Interviewer: The target is a DUF3052 family protein from Arcanobacterium, possibly a single domain of it: MSGESTGIKAEFKQGYIVQEFGYDDDIDFQFRDSIQEITGENLEDEDYRGIADVVLAWWRSDDGDVEDLADYLMDGAASLESGSGSIFLVVPDRESPYQVAAADIDEAAKLAGQSVTTTFSLHSGWTAFHITARGF

The starting minibinder is: SKEIIEDDFGLPIPGKYTLTVDFRIEREGDEVTVTADMTVDTPEEELTEEERKELEEKIEEAKKEMEKIAEAFFPGLPIEIIILEVRFQ

Backbone model:
């Protein structure tokens, strides 16, 4: 019955350009595929330099400290229009040895001039933090 | 013809608490019903009057988020939101 987060998918629309950061073999491929099905577009990679509607960013505790995460969020926001658009920062759940504390994510967002608004469990060992790029 | 979606999300109030929403969207015919249980991860007696007003605002935000999700899955159908319980822990 329950398995995948469905609420986060409401943030994606047909025709959206989604730029992806942090792709690797540990990610939630089923979720990733469902996003591409909704948008009808392939995800753009980290080299994309156009405008994106949404950023999808995978991050683990061994990818860096809070200051590195803040830089990552600023890099993610570079493709979004000022005052609009969303970053979905997807991190391993607290049961993982690679988990990322919610307080650290909040601090990193503040350092990047951003705010965490909503969290969504993907029910796959990952949690998505919806971050708005307001203040840029 | 009966479709059911179950999910959850969190609305954090930084440095204070999180409102967690567990919800179920059911479509039957032309009607969509969302039922939800909400949890606040702090004891009710520890909330100040200001914090109670903030919580009421977050509950309204949660209702809007559920409407958004239900509309995305069942566009154009009337949606009823029913809050079953708000728990404090």
């Amino acid at each position: 019955m329950s398995g995948e987060s469905t609420g986060i998918k409401a943030e994606f629309k047909q025709g959206y350009i989604v730029q992806e950061f942090g792709y690797d073999d540990d990610i939630d491929f089923q979720f990733r595929d469902s996003i591409q099905e909704i948008t009808g577009e392939n995800l753009e990679d980290e080299d994309y330099r156009g405008i994106a509607d949404v950023v999808l960013a995978w991050w683990r505790s061994d990818d860096g400290d809070v200051e590195d995460l803040a830089d990552y969020l600023m890099d993610g926001a570079a493709s979004l229009e000022s005052g609009s658009g969303s970053i979905f920062l997807v991190v391993p759940d607290r049961e993982s040895p690679y988990q990322v504390a919610a307080a650290d994510i909040d601090e990193a967002a503040k350092l990047a001039g951003q705010s965490v608004t909503t969290t969504f469990s993907l029910h796959s060992g990952w949690t998505a933090f919806h971050i708005t790029a307001r203040g840029f | 013809s009966k479709e059911i979606i179950e999910d959850d999300f969190g609305l954090p109030i930084p440095g204070k608490y999180t409102l967690t929403v567990d919800f179920r969207i059911e479509r039957e015919g032309d009607e969509v019903t969302v039922t939800a249980d909400m949890t606040v991860d702090t004891p009710e007696e520890e909330l100040t009057e200001e914090e109670r007003k903030e919580l009421e605002e977050k509950i309204e935000e949660a209702k809007k988020e559920m409407e958004k999700i239900a509309e995305a899955f069942f566009p154009g159908l009337p949606i009823e939101i029913i809050i079953l319980e708000v728990r404090f822990q």

Designer: Every structure and binding outcome here comes from computation, and none has been measured.

Interviewer: Is predicted binding diminished in the D7Y+L11Q+I69F design?

Designer: Yes, diminished. The edits fall in the binder's first strand (7 and 11) and first helix (69). Neither this design nor the start docks convincingly, so contacts offer no explanation. We keep the start.

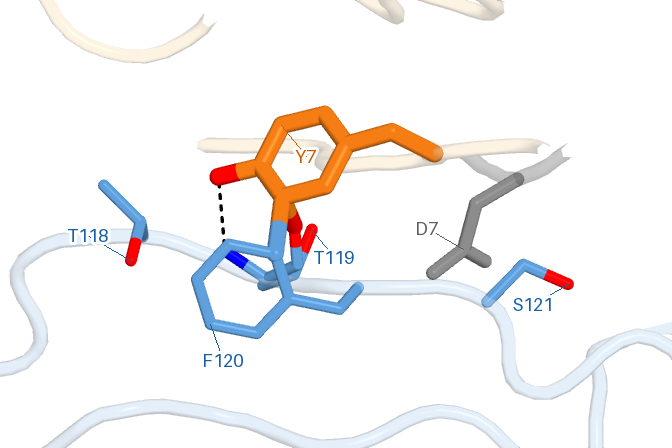
D7Y near target T118 to S121, with the old binder laid onto the new pose; old side chains are gray, new ones orange and target residues blue. Only one of the repeated predictions is pictured each time, with dashes for its possible hydrogen bonds; some don't hold up in repeat predictions, and the text doesn't count them.

Interviewer: Would P12L disrupt binding?

Designer: No, it is predicted to enhance binding. A credible pose emerges, with the first strand's L12 resting against target V116 and F129. Leucine probably suits this hydrophobic patch and, unlike proline, has a backbone NH that fits a regular strand. This becomes the best design so far.

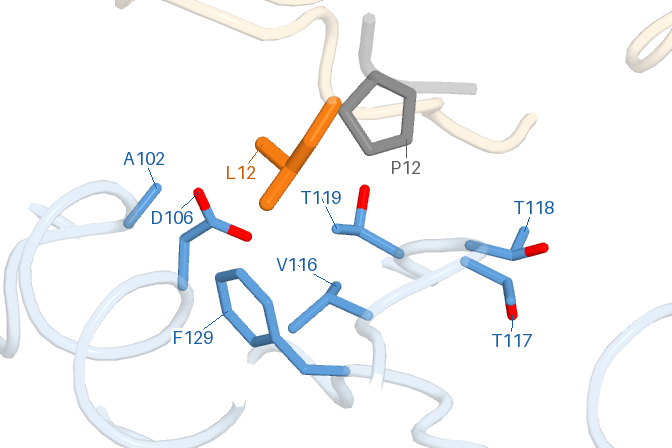
P12L with target V116, T118 and F129.

Interviewer: How does D8T fare against that design?

Designer: Worse, in the prediction. The binder's D8, on the same strand, hydrogen-bonds to target H123, and with threonine the docking becomes uncertain. A hydroxyl may be a poor substitute for the carboxylate beside that histidine.

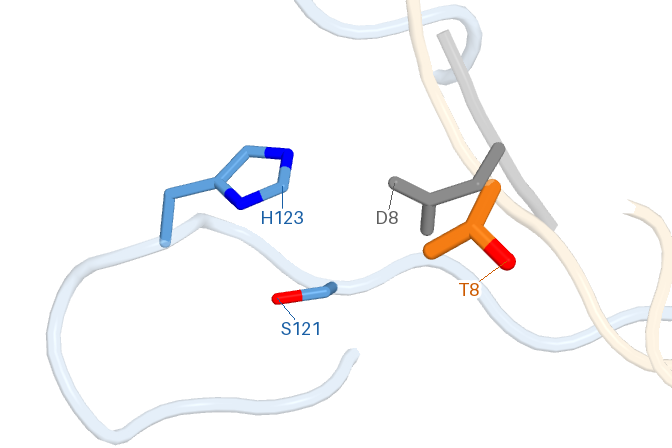
D8T with target S121 and H123.

Interviewer: Does D7N improve or worsen binding?

Designer: It greatly worsens predicted binding. Binder D7 lies against target S5 and T6, hydrogen-bonding to T6 and to the backbone of T6 and G7. Asparagine leaves no reliable pose. Swapping an acceptor oxygen for a donor NH2 may upset that network in this design.

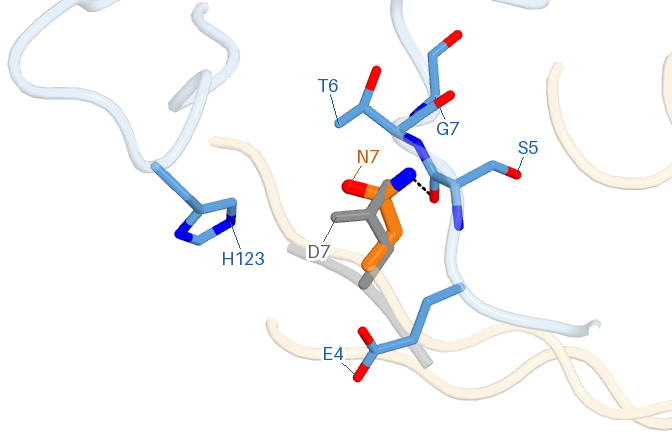
D7N with target S5, T6 and G7.

Interviewer: Is binding diminished by F73N?

Designer: No, the model has it greatly enhanced. In the binder's first helix, F73 presses against target T6, whereas N73 only grazes it. A small polar side chain may suit this polar loop better than a bulky ring. We carry F73N forward alongside P12L.

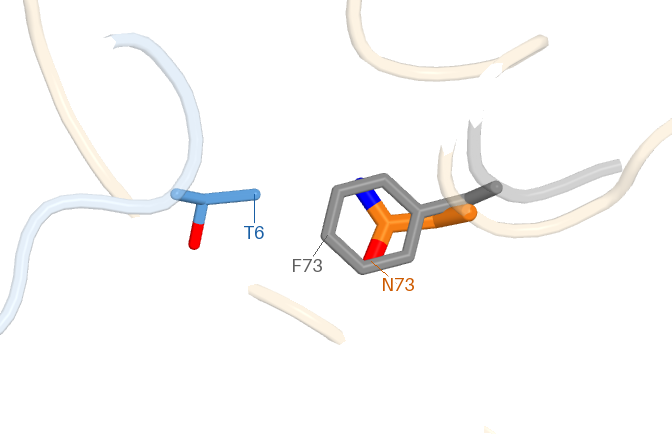
F73N with target T6.

Interviewer: Would N73L disrupt binding?

Designer: Yes, severe disruption is predicted. Leucine also just brushes target T6, but the pose shifts: binder I5 and D7 stop packing against T6, and D7 loses a hydrogen bond to target H123. Both hydrophobic residues tried at 73 trail asparagine, suggesting that polarity matters. N73 stays.

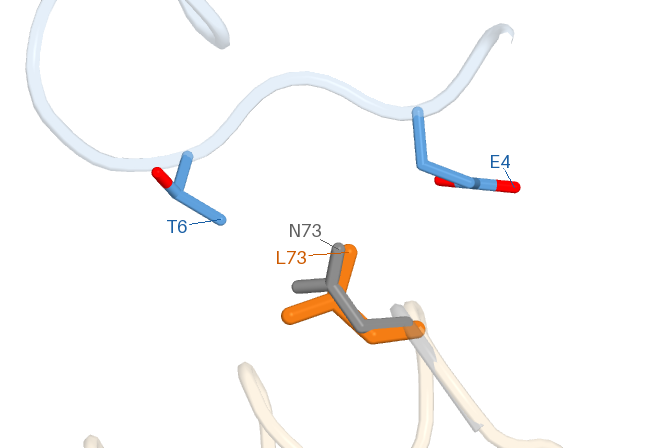
N73L with target E4 and T6, the old binder laid onto the new pose.

Interviewer: How does D8P+L11V+E65D compare with the best design so far?

Designer: It is predicted to fare far worse. Beforehand, binder D8 skims target S121 and H123, while L11 and the helix residue E65 lean on target T118, with E65 near the like-charged target E11. Afterwards there is no dependable pose. Proline could distort the strand and the shorter side chains could miss T118, but these effects can't be separated.

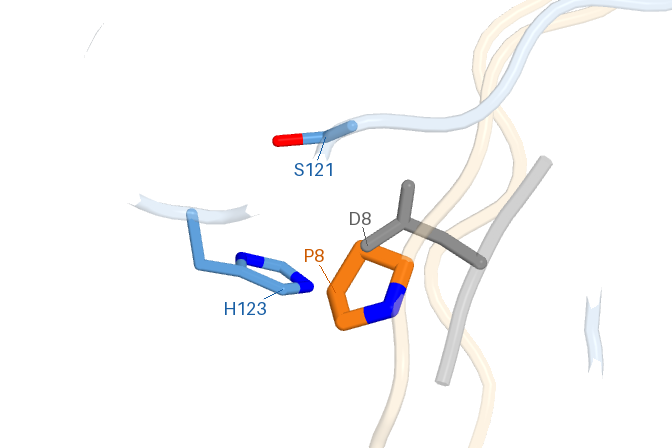
D8P with target S121 and H123.

Interviewer: Does L11A improve or worsen matters?

Designer: It sharply worsens modelled binding. Binder L11 sits against target T118, while alanine makes only glancing contact with T117 through T119. D7's hydrogen bond to target H123 also disappears. Leucine's reach seems to help seat the strand.

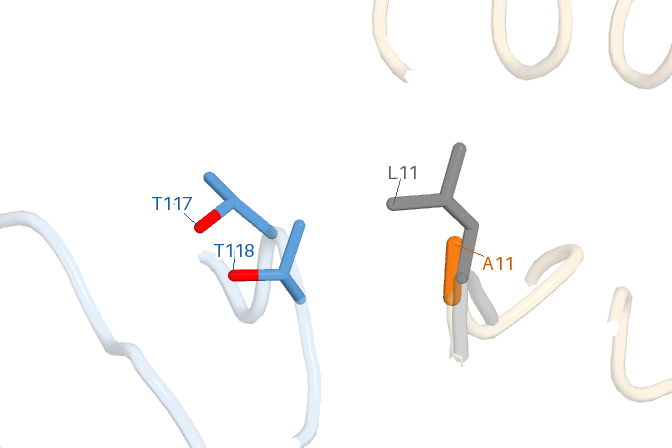
L11A with target T117 and T118.

Interviewer: Is binding diminished in the E61F design?

Designer: Yes, heavily, by prediction. Neither side chain at this helix position touches the target consistently. Elsewhere, binder D8 gains a hydrogen bond to target H123, but I5 and D7 lose packing against target T6, and D7 its bond to that residue's backbone. Local contacts don't explain these changes.

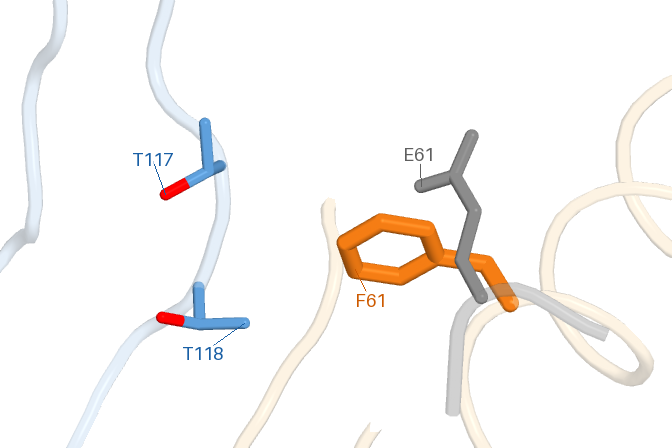
E61F with target T117 and T118.

Interviewer: Would combining D7N+E61F+N73L disrupt binding?

Designer: Yes, the predicted disruption is large. Binder D7's hydrogen bonds to target T6 and H123 and N73's light touch on T6 give way to an unresolved pose. Each edit has already lost ground alone, and together they show no compensation.

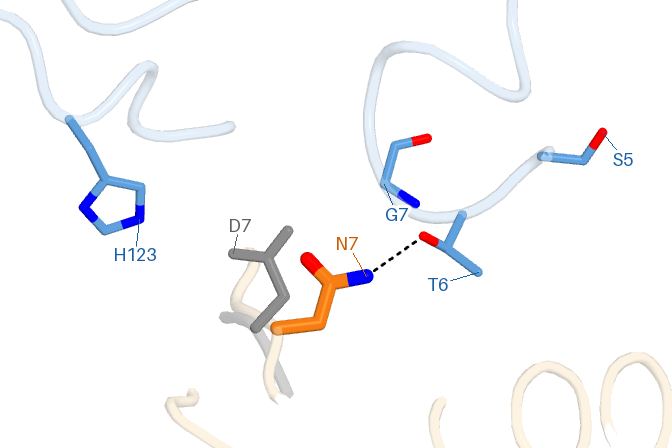
D7N with target S5, T6, G7 and H123.

Interviewer: How does D7K fare?

Designer: Far worse, as computed, with no trustworthy docking. Lysine is long and positive, and cannot accept hydrogen bonds as aspartate can, so it probably fits poorly between target T6 and H123.

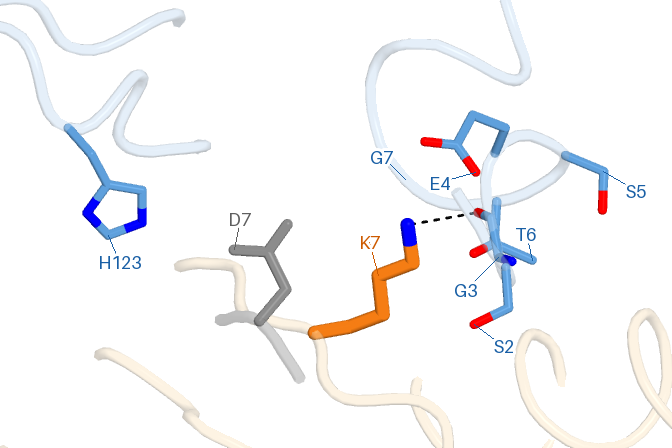
D7K with target S5, T6, G7 and H123.

Interviewer: Can you tell me whether G10N improves or worsens binding?

Designer: It should worsen it considerably, according to the model. Binder G10 pairs backbone to backbone with T119 in a target strand. Asparagine preserves that pairing and hydrogen-bonds to T119 itself, yet binder D7 stops packing against target T6. Perhaps a side chain here nudges the strand, though the contacts don't settle it.

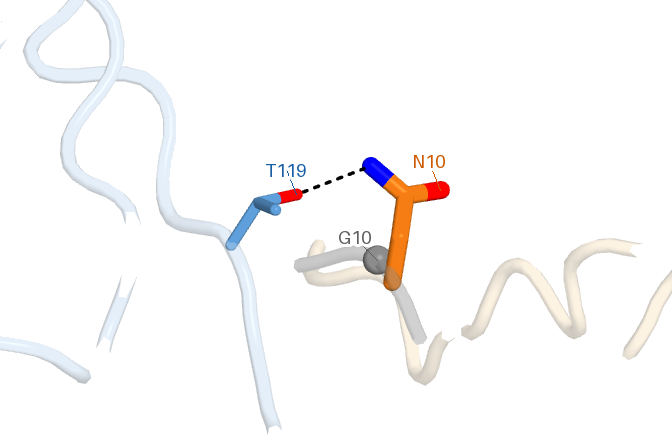
G10N with target T119.

Interviewer: Is binding diminished by D8Q?

Designer: Yes, the predicted drop is steep. Binder D8 only brushes target S121 and H123 in the best design so far, yet glutamine leaves the pose in doubt. Threonine also lost ground here, so the short acidic side chain may matter more than its light contact suggests.

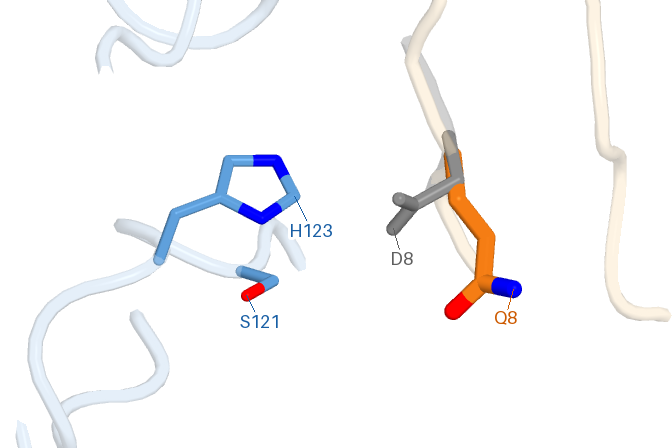
D8Q with target S121 and H123.

Interviewer: Would I5H+G10N+I69S disrupt binding?

Designer: Yes, badly, in the prediction. Binder I5, in the first strand, and I69, in the helix, both nestle against target T6, with I69 also reaching G7, while G10 pairs with T119. The edited design has no convincing pose. Losing both isoleucines may loosen the hold on that loop, but G10N is costly even alone.

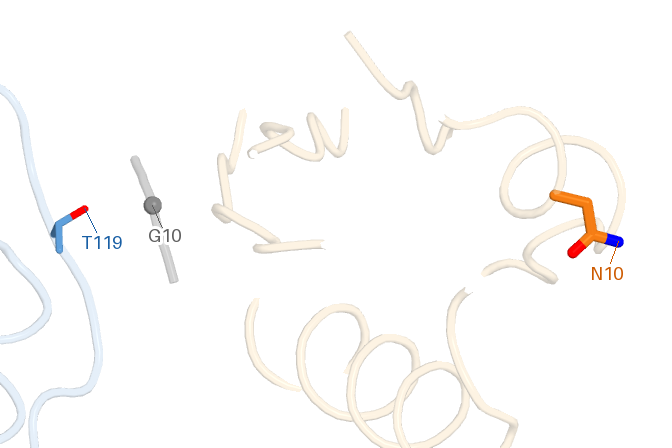
G10N with target T119, the variant laid onto the earlier design's pose.

Interviewer: How does D7N+P14G+F23Y fare?

Designer: It is predicted to fare far better, and becomes the best design so far. Binder N7 keeps a hydrogen bond to target T6 but gives up D7's other contacts, while D8 takes over bonding to H123. In the binder's loop, P14 grazed target D106 and G14 has no steady contact. However, G15 now pairs with the backbone of A103 in a target helix, and K16 rests against that alanine. On the second strand, Y23 lightly touches target T6 and G7, where F23 had no consistent contact.

Binder G10 loses one hydrogen bond to target T119 but stays paired. Near target E11, both the repulsion from binder E65 and a salt bridge from K68 vanish. Glycine may free the loop to reach A103, but no edit can be credited individually, and D7N alone was harmful in an earlier design.

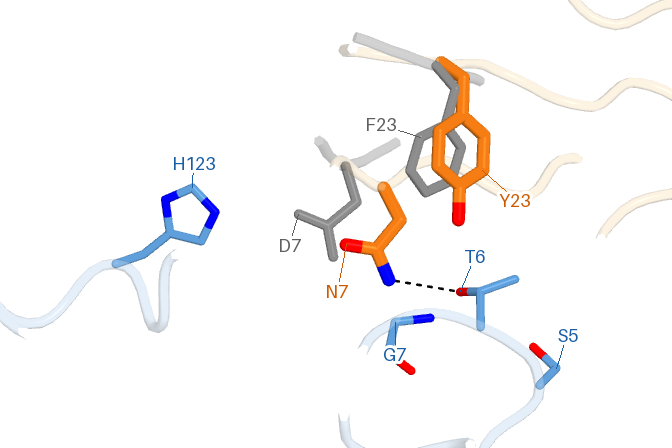
D7N and F23Y with target S5, T6, G7 and H123.

Interviewer: Does G15Y improve or worsen binding?

Designer: It worsens predicted binding by a wide margin. Tyrosine lies against target A102, A103 and D106 and hydrogen-bonds to D106, but glycine's backbone bond to A103 is gone. Binder L12 slides from target V116 to T119, D8 trades H123 for the backbone of G7, and I5 leaves T6. The ring appears to gain local contacts by displacing the strand. G15 stays.

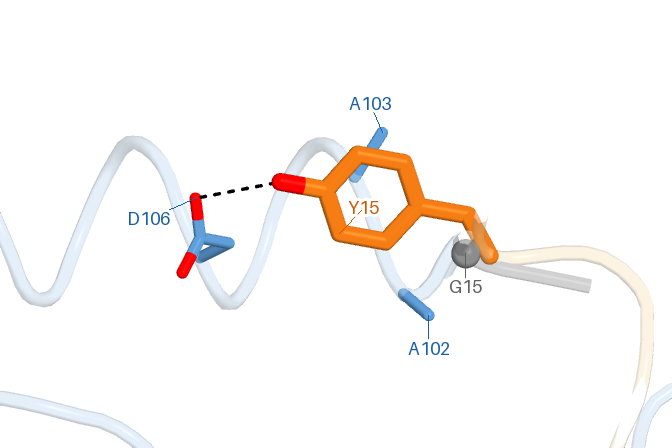
G15Y with target A102, A103 and D106.

Interviewer: Which design is best overall?

Designer: The one carrying D7N+P12L+P14G+F23Y+F73N, with a confident modelled interface and far better predicted binding than the start: SKEIIENDFGLLIGGKYTLTVDYRIEREGDEVTVTADMTVDTPEEELTEEERKELEEKIEEAKKEMEKIAEANFPGLPIEIIILEVRFQ

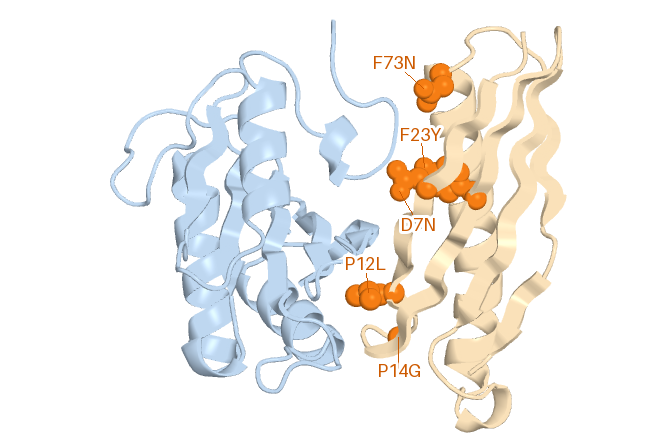
The final complex, with the target pale blue, the binder pale orange and side chains that differ from the start as orange spheres.

Interviewer: What does this target want from a binder?

Designer: The predictions favor a strand paired with target T119 through glycine at binder position 10, with hydrophobic neighbors: L12 against target V116, leucine at 11, and F9, never edited, against T118 and F120.

At the target's S5 to G7 loop, they favor isoleucines at binder 5 and 69 with small polar partners: aspartate or asparagine at 7, depending on context, bonding to T6, and N73 bonding to the backbone of S5. Binder D8 suits target H123. Binder G15 and K16 meet target A103, and D41, also unedited, forms a salt bridge with target R94.

They disfavor proline at 12, hydrophobic side chains at 73, lysine at 7, phenylalanine at 61, replacing D8, trimming L11, and enlarging the glycines at 10 and 15, even when that adds contacts.